# A nanobody against a Clostridioides BglG family antiterminator

The target is a BglG family transcription antiterminator from Clostridioides, possibly a single domain of it: MHKRLLTLFKLLNESDDKITCKALSNHLKVSERTIRNDITSINGTLEKNGAIIKIKKGEGYYIDILNLALYQQYLALISDDIMDSSEIPDSPIERNQYILKYILYNNTYIKLEDLANSLYVSKFTILNDIKRIKPILLKYNLILVSKPYYGVKIEGKEIDIPFSYTPLTLHQILSCESHGSPTHE

The starting binder is a 122-residue nanobody: QVQLQESGGGLVQPGGSLRLSCAASGFTFSDYSPYWVRQAPGEGREWVSVITRRRGRTYYADSVKGRFTIARDNVKNTLYLLMDSLKSDDTAVYYCAALFFDPEYFTPTQHWGQGTQVTVSS

In silico complex, binder last:
Amino acid sequence: MHKRLLTLFKLLNESDDKITCKALSNHLKVSERTIRNDITSINGTLEKNGAIIKIKKGEGYYIDILNLALYQQYLALISDDIMDSSEIPDSPIERNQYILKYILYNNTYIKLEDLANSLYVSKFTILNDIKRIKPILLKYNLILVSKPYYGVKIEGKEIDIPFSYTPLTLHQILSCESHGSPTHE
Amino acid sequence: QVQLQESGGGLVQPGGSLRLSCAASGFTFSDYSPYWVRQAPGEGREWVSVITRRRGRTYYADSVKGRFTIARDNVKNTLYLLMDSLKSDDTAVYYCAALFFDPEYFTPTQHWGQGTQVTVSS
């Protein structure tokens, strides 16, 4: 699998639960020995950047955050590579998460037609997704600006972006939609 | 070879402003994620701000959010940090840095500037 180490890291970083070596082996279609070697390689980098992958016997692998600020910096520094490796979403919930992440990661106008083509859905579907995303962004004082022929872009005051976005902050934003509760702190 | 040179530091009163610059040579910011780190006397290095290499998204540490602004000028190959509402706690050596990440091997390569002193004192 191309970029196997990054894919393995993403699986662990995006999971709330521990993941067994067998589950990782099955997903990545490599041996469990290969998974253990991959974890060692990833840890060679992570340990310098505020985290380490540990195993809890009987439960599996997880990321242990040793220095949250350093880990957040590292995730920000590699965020373009994380986004570039994102899979095509299979469900409306996953699609909304993908679109929100894509818009937050980009500092340019995004055409809705281009999103629709990339996600294999109609422009009408993307418009409905945008309607669902706008209130989520507004909870964080972010506005989705539309400009004819250029598409949509996030606008907001920098003081209103609560963590200058991190994968942990993005995960919290996306989880709020699934519960339907307000998340303003 | 990547080289980074900071400038714009100095002495400023609390509530004042400074603009730091970092001139880069040997790379373009499209290949590297540039960022700012600071180190106060007797402390470890603390990250300050990142701007992503391609998508241009900005990130800030909680201690500076709302007061500092990171920007880049790809024509001049220069990174900036605009610091407003400075506090005594912002006194530090500020370092410009750049990171190349190889997603194939999950490995970063980092380059650092020499630092510029910022002192906030009444």

The site is mostly helical. The binder's CDR3 lies over a hydrophobic patch around target Leu5, Leu6, Phe9 and Ile42, while CDR2 faces the target's acidic Asp80, Asp81 and Asp84. CDR1 and the framework meet the stretch from target Ala69 to Leu77. Numbering is sequential along each chain and follows no antibody scheme.

Every structure here is a computed model, and every binding outcome is a prediction drawn from such models, with nothing measured. Each variant is compared with the template, meaning the best design so far.

## The CDR2 contacts and CDR3 near the target's N terminus

The T52S variant is predicted to engage the target less strongly than the template. In CDR2, Thr52 only grazes target Ala76, Ser79 and Asp80, as does serine. Nearby, however, binder Arg55 and Arg57 lose hydrogen bonds to the target backbone at Asn107, Ile103 and Leu104. Threonine's branched side chain may help hold the loop in shape, and it stays.

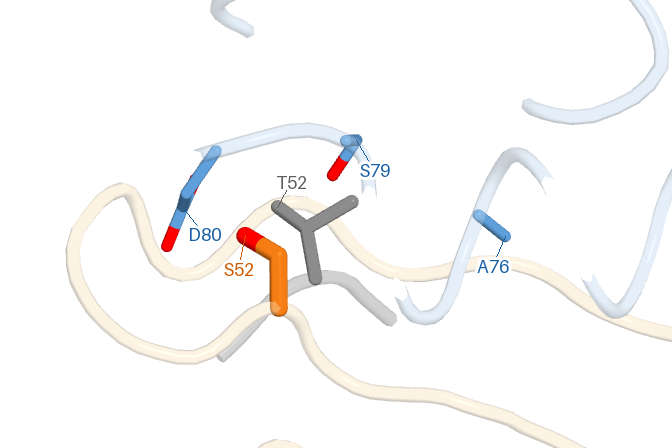
T52S beside target Ala76, Ser79 and Asp80, with the old side chain gray, the new one orange and target residues blue. These views use one predicted model apiece and draw its polar contacts as dashes; the text goes by what most predictions agree on, which may be fewer bonds.

If E104S is made in CDR3, the binder is expected to bind worse. Its Glu104 hydrogen-bonds to target His2, and serine may be too short to do the same. The model cannot place this variant reliably, so that remains an inference.

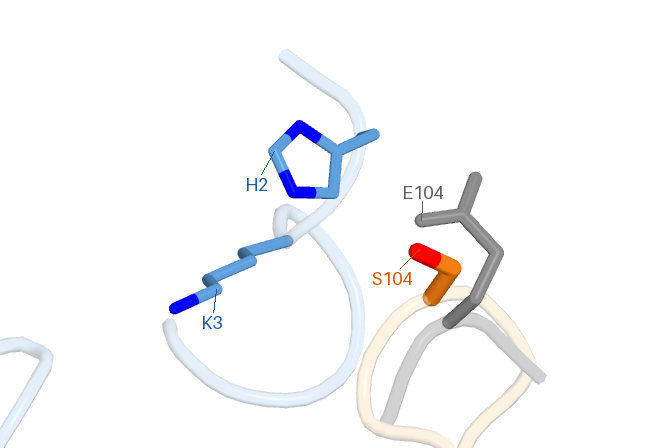
E104S with target His2 and Lys3.

With E104R, the modelled interaction is disfavoured, and again no trustworthy pose emerges. Arginine has ample reach, but it replaces a hydrogen-bond acceptor with a positive charge near target His2 and Lys3. Both results suggest that this spot prefers the carboxylate, which the template keeps.

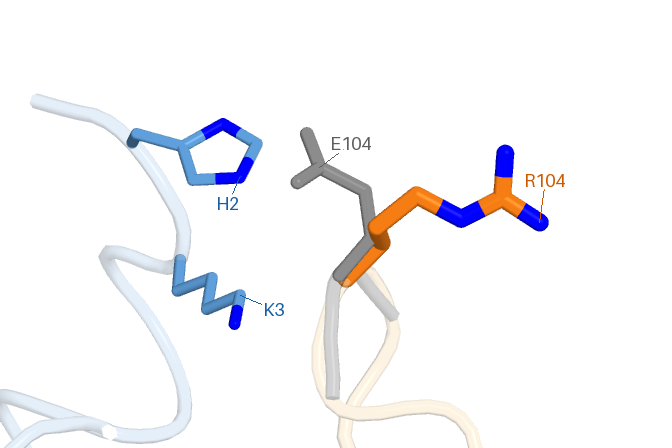
E104R laid onto the earlier design's pose, with target His2 and Lys3.

Once R57T is made in CDR2, the predicted grip is about as tight as the template's. Binder Arg57 hydrogen-bonds to the backbone of target Ile103, Leu104 and Asn106, whereas threonine bonds to Asn106 and the backbone of Tyr105. Binder Arg55 gives up some contacts, but Thr52 and Tyr59 gain hydrogen bonds to target Asp80 and Ser79, respectively. The changes appear to cancel, and the mutation is not adopted.

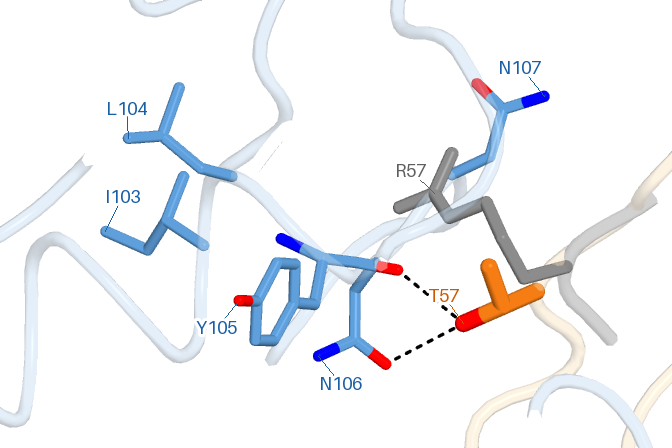
R57T with target Ile103, Leu104, Tyr105, Asn106 and Asn107.

## CDR3 on the hydrophobic patch

As for F101R, predicted binding drops sharply. Binder Phe101 rests against target Leu6, Ile78 and Asp81, and the arginine variant has no dependable pose. One might imagine arginine pairing with that aspartate, but putting a charge against leucine and isoleucine probably costs much more than the pairing could return.

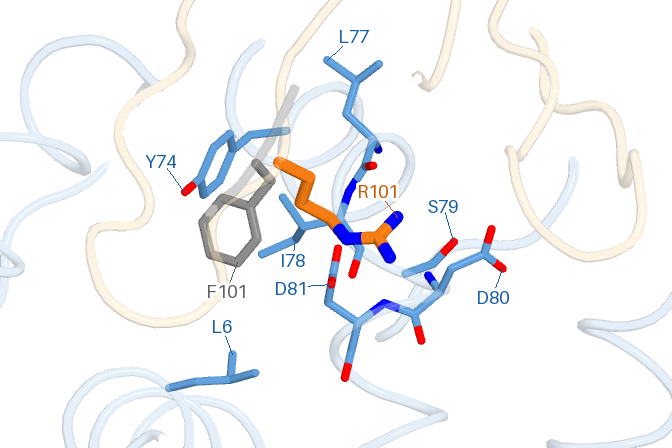
F101R laid onto the earlier design's pose, with target Leu6, Tyr74 and Leu77 through Asp81.

The computed effect of F106H is strongly unfavourable for binding. Binder Phe106 nestles among target Leu5, Leu6, Phe9, Ile42, Thr45 and Leu46, with its backbone hydrogen-bonded to Thr45. With histidine, the binder's placement becomes uncertain. The smaller, polar ring is probably a poor match for so much hydrocarbon. The template retains both phenylalanines.

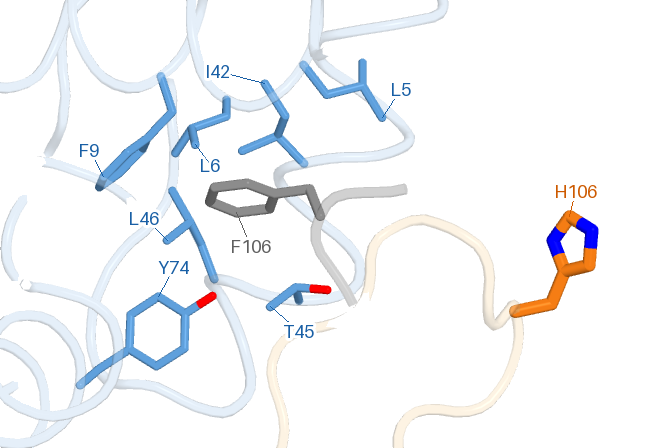
F106H laid onto the earlier design's pose, with target Leu5, Leu6, Phe9, Ile42, Thr45, Leu46 and Tyr74.

## The flanks of CDR2 and CDR3

The Y59S variant is predicted to engage the target about as strongly as the template. Tyr59 of CDR2 leans on target Ala76 and Tyr165, while serine merely brushes Ala76 and Phe163. The binder shifts, so that its Thr52 and Arg57 gain contacts with target Asp80, while its Ser33, Arg53 and Arg55 each lose a polar contact. This rearrangement may compensate for the missing ring. The template is unchanged.

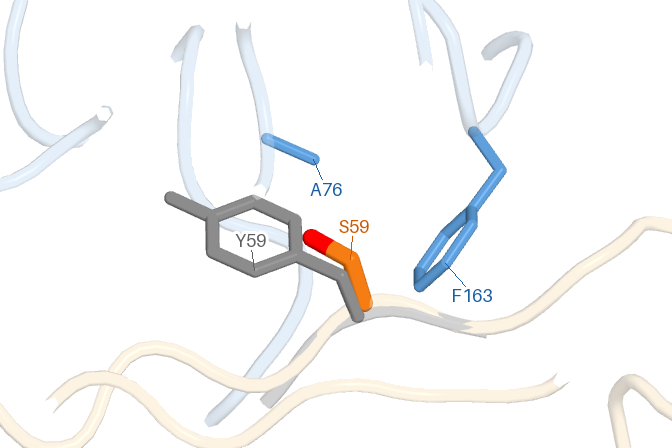
Y59S with target Ala76 and Phe163, the old binder laid onto the new pose.

If F100R is made in CDR3, the binder is expected to bind better. Neither side chain touches the target consistently, and the only new contact is between binder Pro103 and target Leu6, so the contacts explain little. Arginine may suit an exposed position better or subtly alter the loop. F100R enters the template.

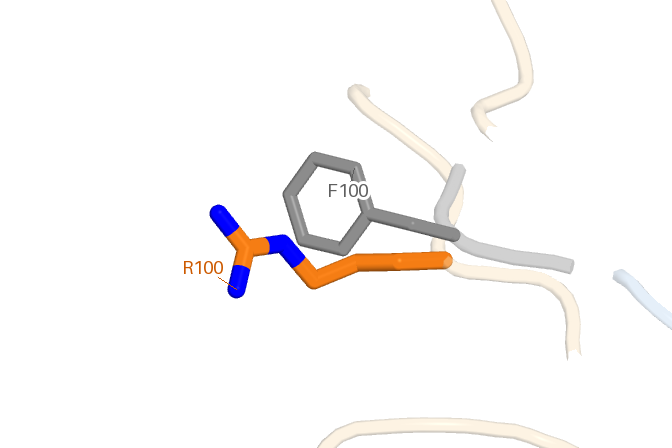
F100R, with no target residue close enough to be drawn.

## CDR2 against the acidic stretch

With R55G, the modelled interaction is heavily disfavoured. Binder Arg55 forms salt bridges with target Asp80 and Asp84, hydrogen-bonds to Asp80 and lies against Met83. The glycine variant cannot be positioned with confidence. Removing the side chain forfeits its packing and probably loosens the loop as well, so the mutation is dropped.

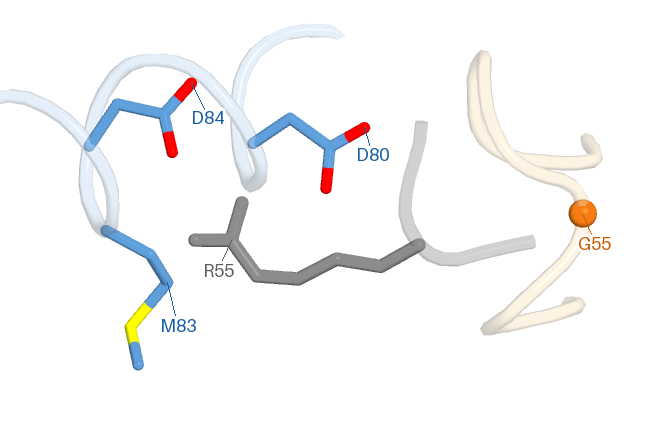
R55G laid onto the earlier design's pose, with target Asp80, Met83 and Asp84.

Once R55Y is made, the binder is predicted to grip more tightly than the template. Tyrosine gives up the salt bridges but keeps the backbone hydrogen bond to target Asp80, hydrogen-bonds to Asp84, and spreads across Asp80, Met83, Asp84, Tyr105 and Asn106. Binder Thr52 also gains a hydrogen bond and packing with target Asp80, and binder Arg54 settles against target Asp84. Taken with the glycine result, this suggests that the position needs a large side chain with a polar tip more than it needs a charge. R55Y is carried forward.

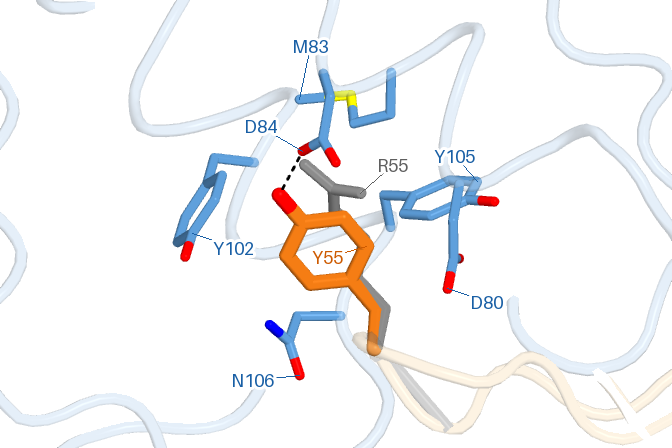
R55Y with target Asp80, Met83, Asp84, Tyr102, Tyr105 and Asn106, the old binder laid onto the new pose.

When T52S is made on this template, predicted binding goes down. Serine preserves the hydrogen bond to target Asp80 but loses threonine's packing there. Binder Arg54 moves its packing from target Asp84 to Asp80, and binder Ser33 and Trp47 gain hydrogen bonds to the target backbone, apparently without making up the loss. Serine has now fallen short in two backgrounds, which points to a role for the methyl group in packing or loop shape. Threonine stays.

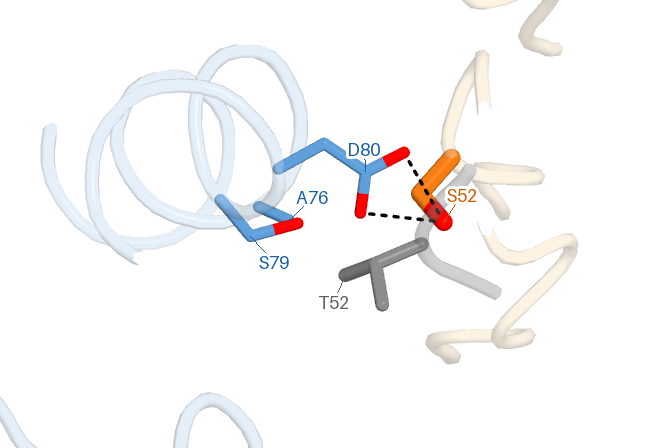
T52S with target Ala76, Ser79 and Asp80.

## CDR3 around target Thr45

The computed effect of P108D is favourable for binding. Binder Pro108 sits against target Thr45, and aspartate exchanges that contact for a salt bridge with target Lys48. Over in CDR2, Arg54 adds packing against target Asp80. A complementary charge at the rim of the hydrophobic patch, where it can probably stay partly hydrated, is the likeliest source of the gain. P108D joins the template.

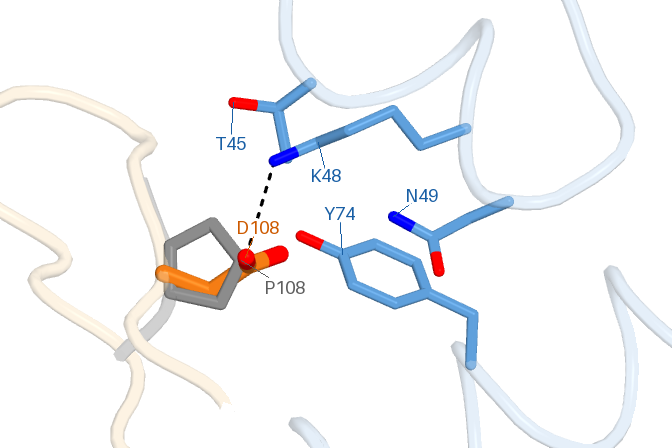
P108D with target Thr45, Lys48, Asn49 and Tyr74.

The F106V variant is predicted to engage the target far less strongly than the template. Here binder Phe106 contacts target Leu5, Leu6, Phe9, Ile42, Thr45 and Tyr74, whereas valine yields no convincing pose. Valine is hydrophobic but short, so together with histidine it suggests that this pocket demands both bulk and a nonpolar surface. The mutation is discarded.

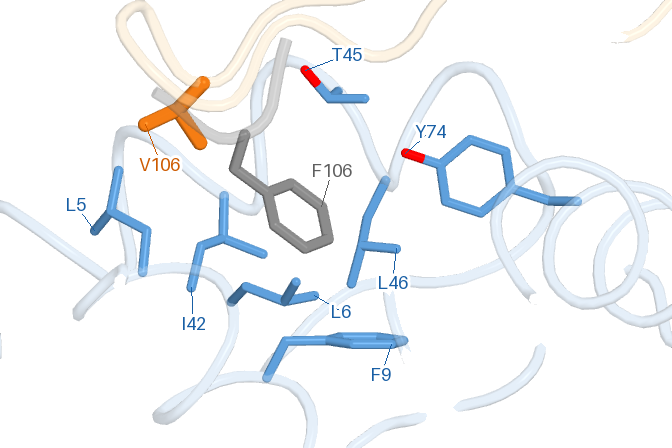
F106V laid onto the earlier design's pose, with target Leu5, Leu6, Phe9, Ile42, Thr45, Leu46 and Tyr74.

## CDR1 and CDR2 from target Gln73 to Asp81

If Y35A is made in CDR1, the binder is expected to bind much worse. Its Tyr35 lies against target Gln73 and Leu77, while alanine makes no lasting contact. The pose shifts, binder Val50 comes away from target Ala76, and the backbone of binder Arg53 loses its hydrogen bond to target Asp80. The ring seems to help seat the neighbouring CDR2, and the template keeps it.

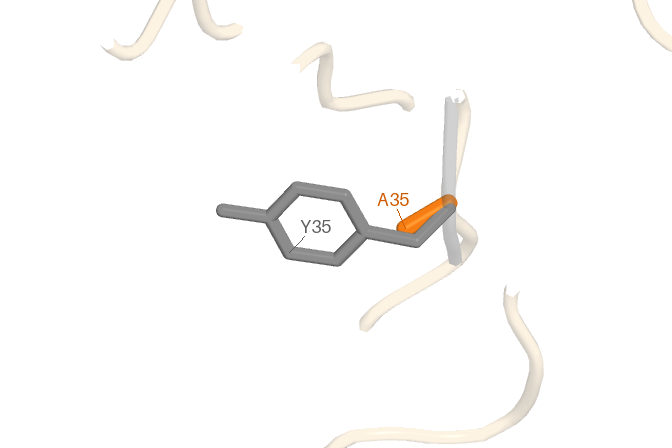
Y35A, the old binder laid onto the new pose, with no target residue close enough to be drawn.

With R53K in CDR2, the modelled interaction is essentially unaffected. Binder Arg53 hydrogen-bonds through its backbone to target Asp80, whereas lysine forms a salt bridge with target Asp81. Binder Ser33 also picks up contact with target Leu77. This looks like an even trade between two basic residues, and arginine remains.

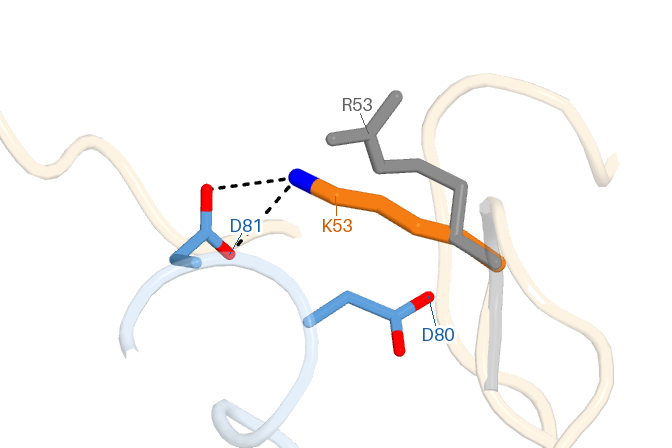
R53K with target Asp80 and Asp81, the old binder laid onto the new pose.

## CDR3 around target Lys3 and Leu6

Once P103L is made, the predicted grip is looser than the template's. Leucine keeps proline's contact with target Lys3 and reaches target Tyr120, while binder Glu104 comes against target His2. However, binder Phe106 loses contact with target Tyr74, and binder Arg53 loses its backbone bond to target Asp80. Proline's restraint on the loop may be worth more than the added surface, and it is retained.

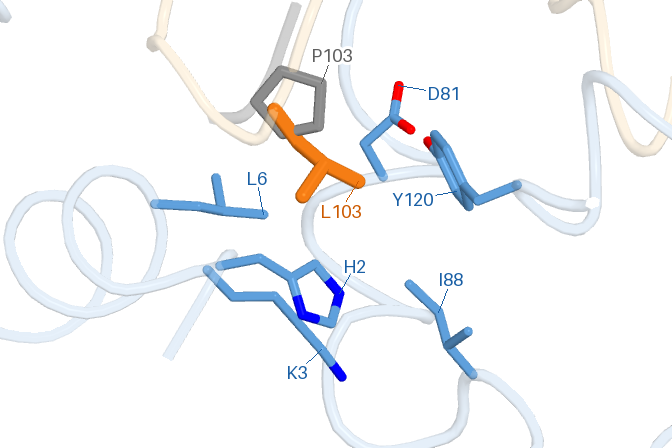
P103L with target His2, Lys3, Leu6, Asp81, Ile88 and Tyr120, the old binder laid onto the new pose.

As for F106Y, predicted binding goes down. Tyrosine keeps all of phenylalanine's contacts and adds a hydrogen bond to target Tyr74. Yet binder Phe101 loses its packing against that same residue, and binder Arg54 loses its packing against target Asp84. Burying the hydroxyl may cost more than the new bond repays. The loss is milder than with histidine or valine, plausibly because the ring still fills the pocket, but phenylalanine stays.

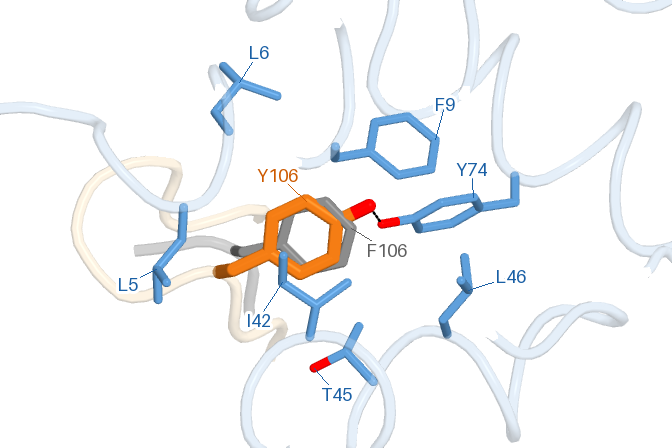
F106Y with target Leu5, Leu6, Phe9, Ile42, Thr45, Leu46 and Tyr74.

## The whole interface

The best design carries R55Y, F100R and P108D. It is predicted to bind far better than the starting nanobody, and its interface is modelled with confidence.

Its sequence is: QVQLQESGGGLVQPGGSLRLSCAASGFTFSDYSPYWVRQAPGEGREWVSVITRRYGRTYYADSVKGRFTIARDNVKNTLYLLMDSLKSDDTAVYYCAALRFDPEYFTDTQHWGQGTQVTVSS

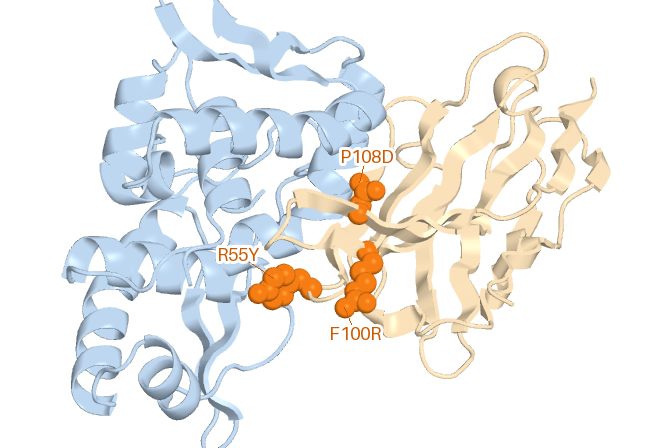
The whole final complex, with the target pale blue, the binder pale orange and the side chains changed by R55Y, F100R and P108D as orange spheres.

The predictions favour a binder with large nonpolar rings on the hydrophobic patch: Phe106 among target Leu5, Leu6, Phe9 and Ile42, and Phe101 against target Leu6, Tyr74 and Ile78. Binder Tyr35 supplies another ring over target Gln73 and Leu77. Along the acidic stretch, they favour a CDR2 that combines packing with hydrogen bonds, through Thr52, Arg54 and a bulky residue at 55, where tyrosine outdoes arginine. At the rim, they favour an aspartate at binder position 108, facing target Lys48. They also prefer arginine to phenylalanine at binder position 100, for unclear reasons.

Binder positions 53, 57 and 59 each tolerate the one substitution tried. The changes to avoid, on these predictions, are shrinking the side chain at 35 or 106, stripping it from 55, trimming Thr52 to serine, adding polarity or charge at 101 or 106, exchanging Pro103 for leucine, and giving up the carboxylate at 104.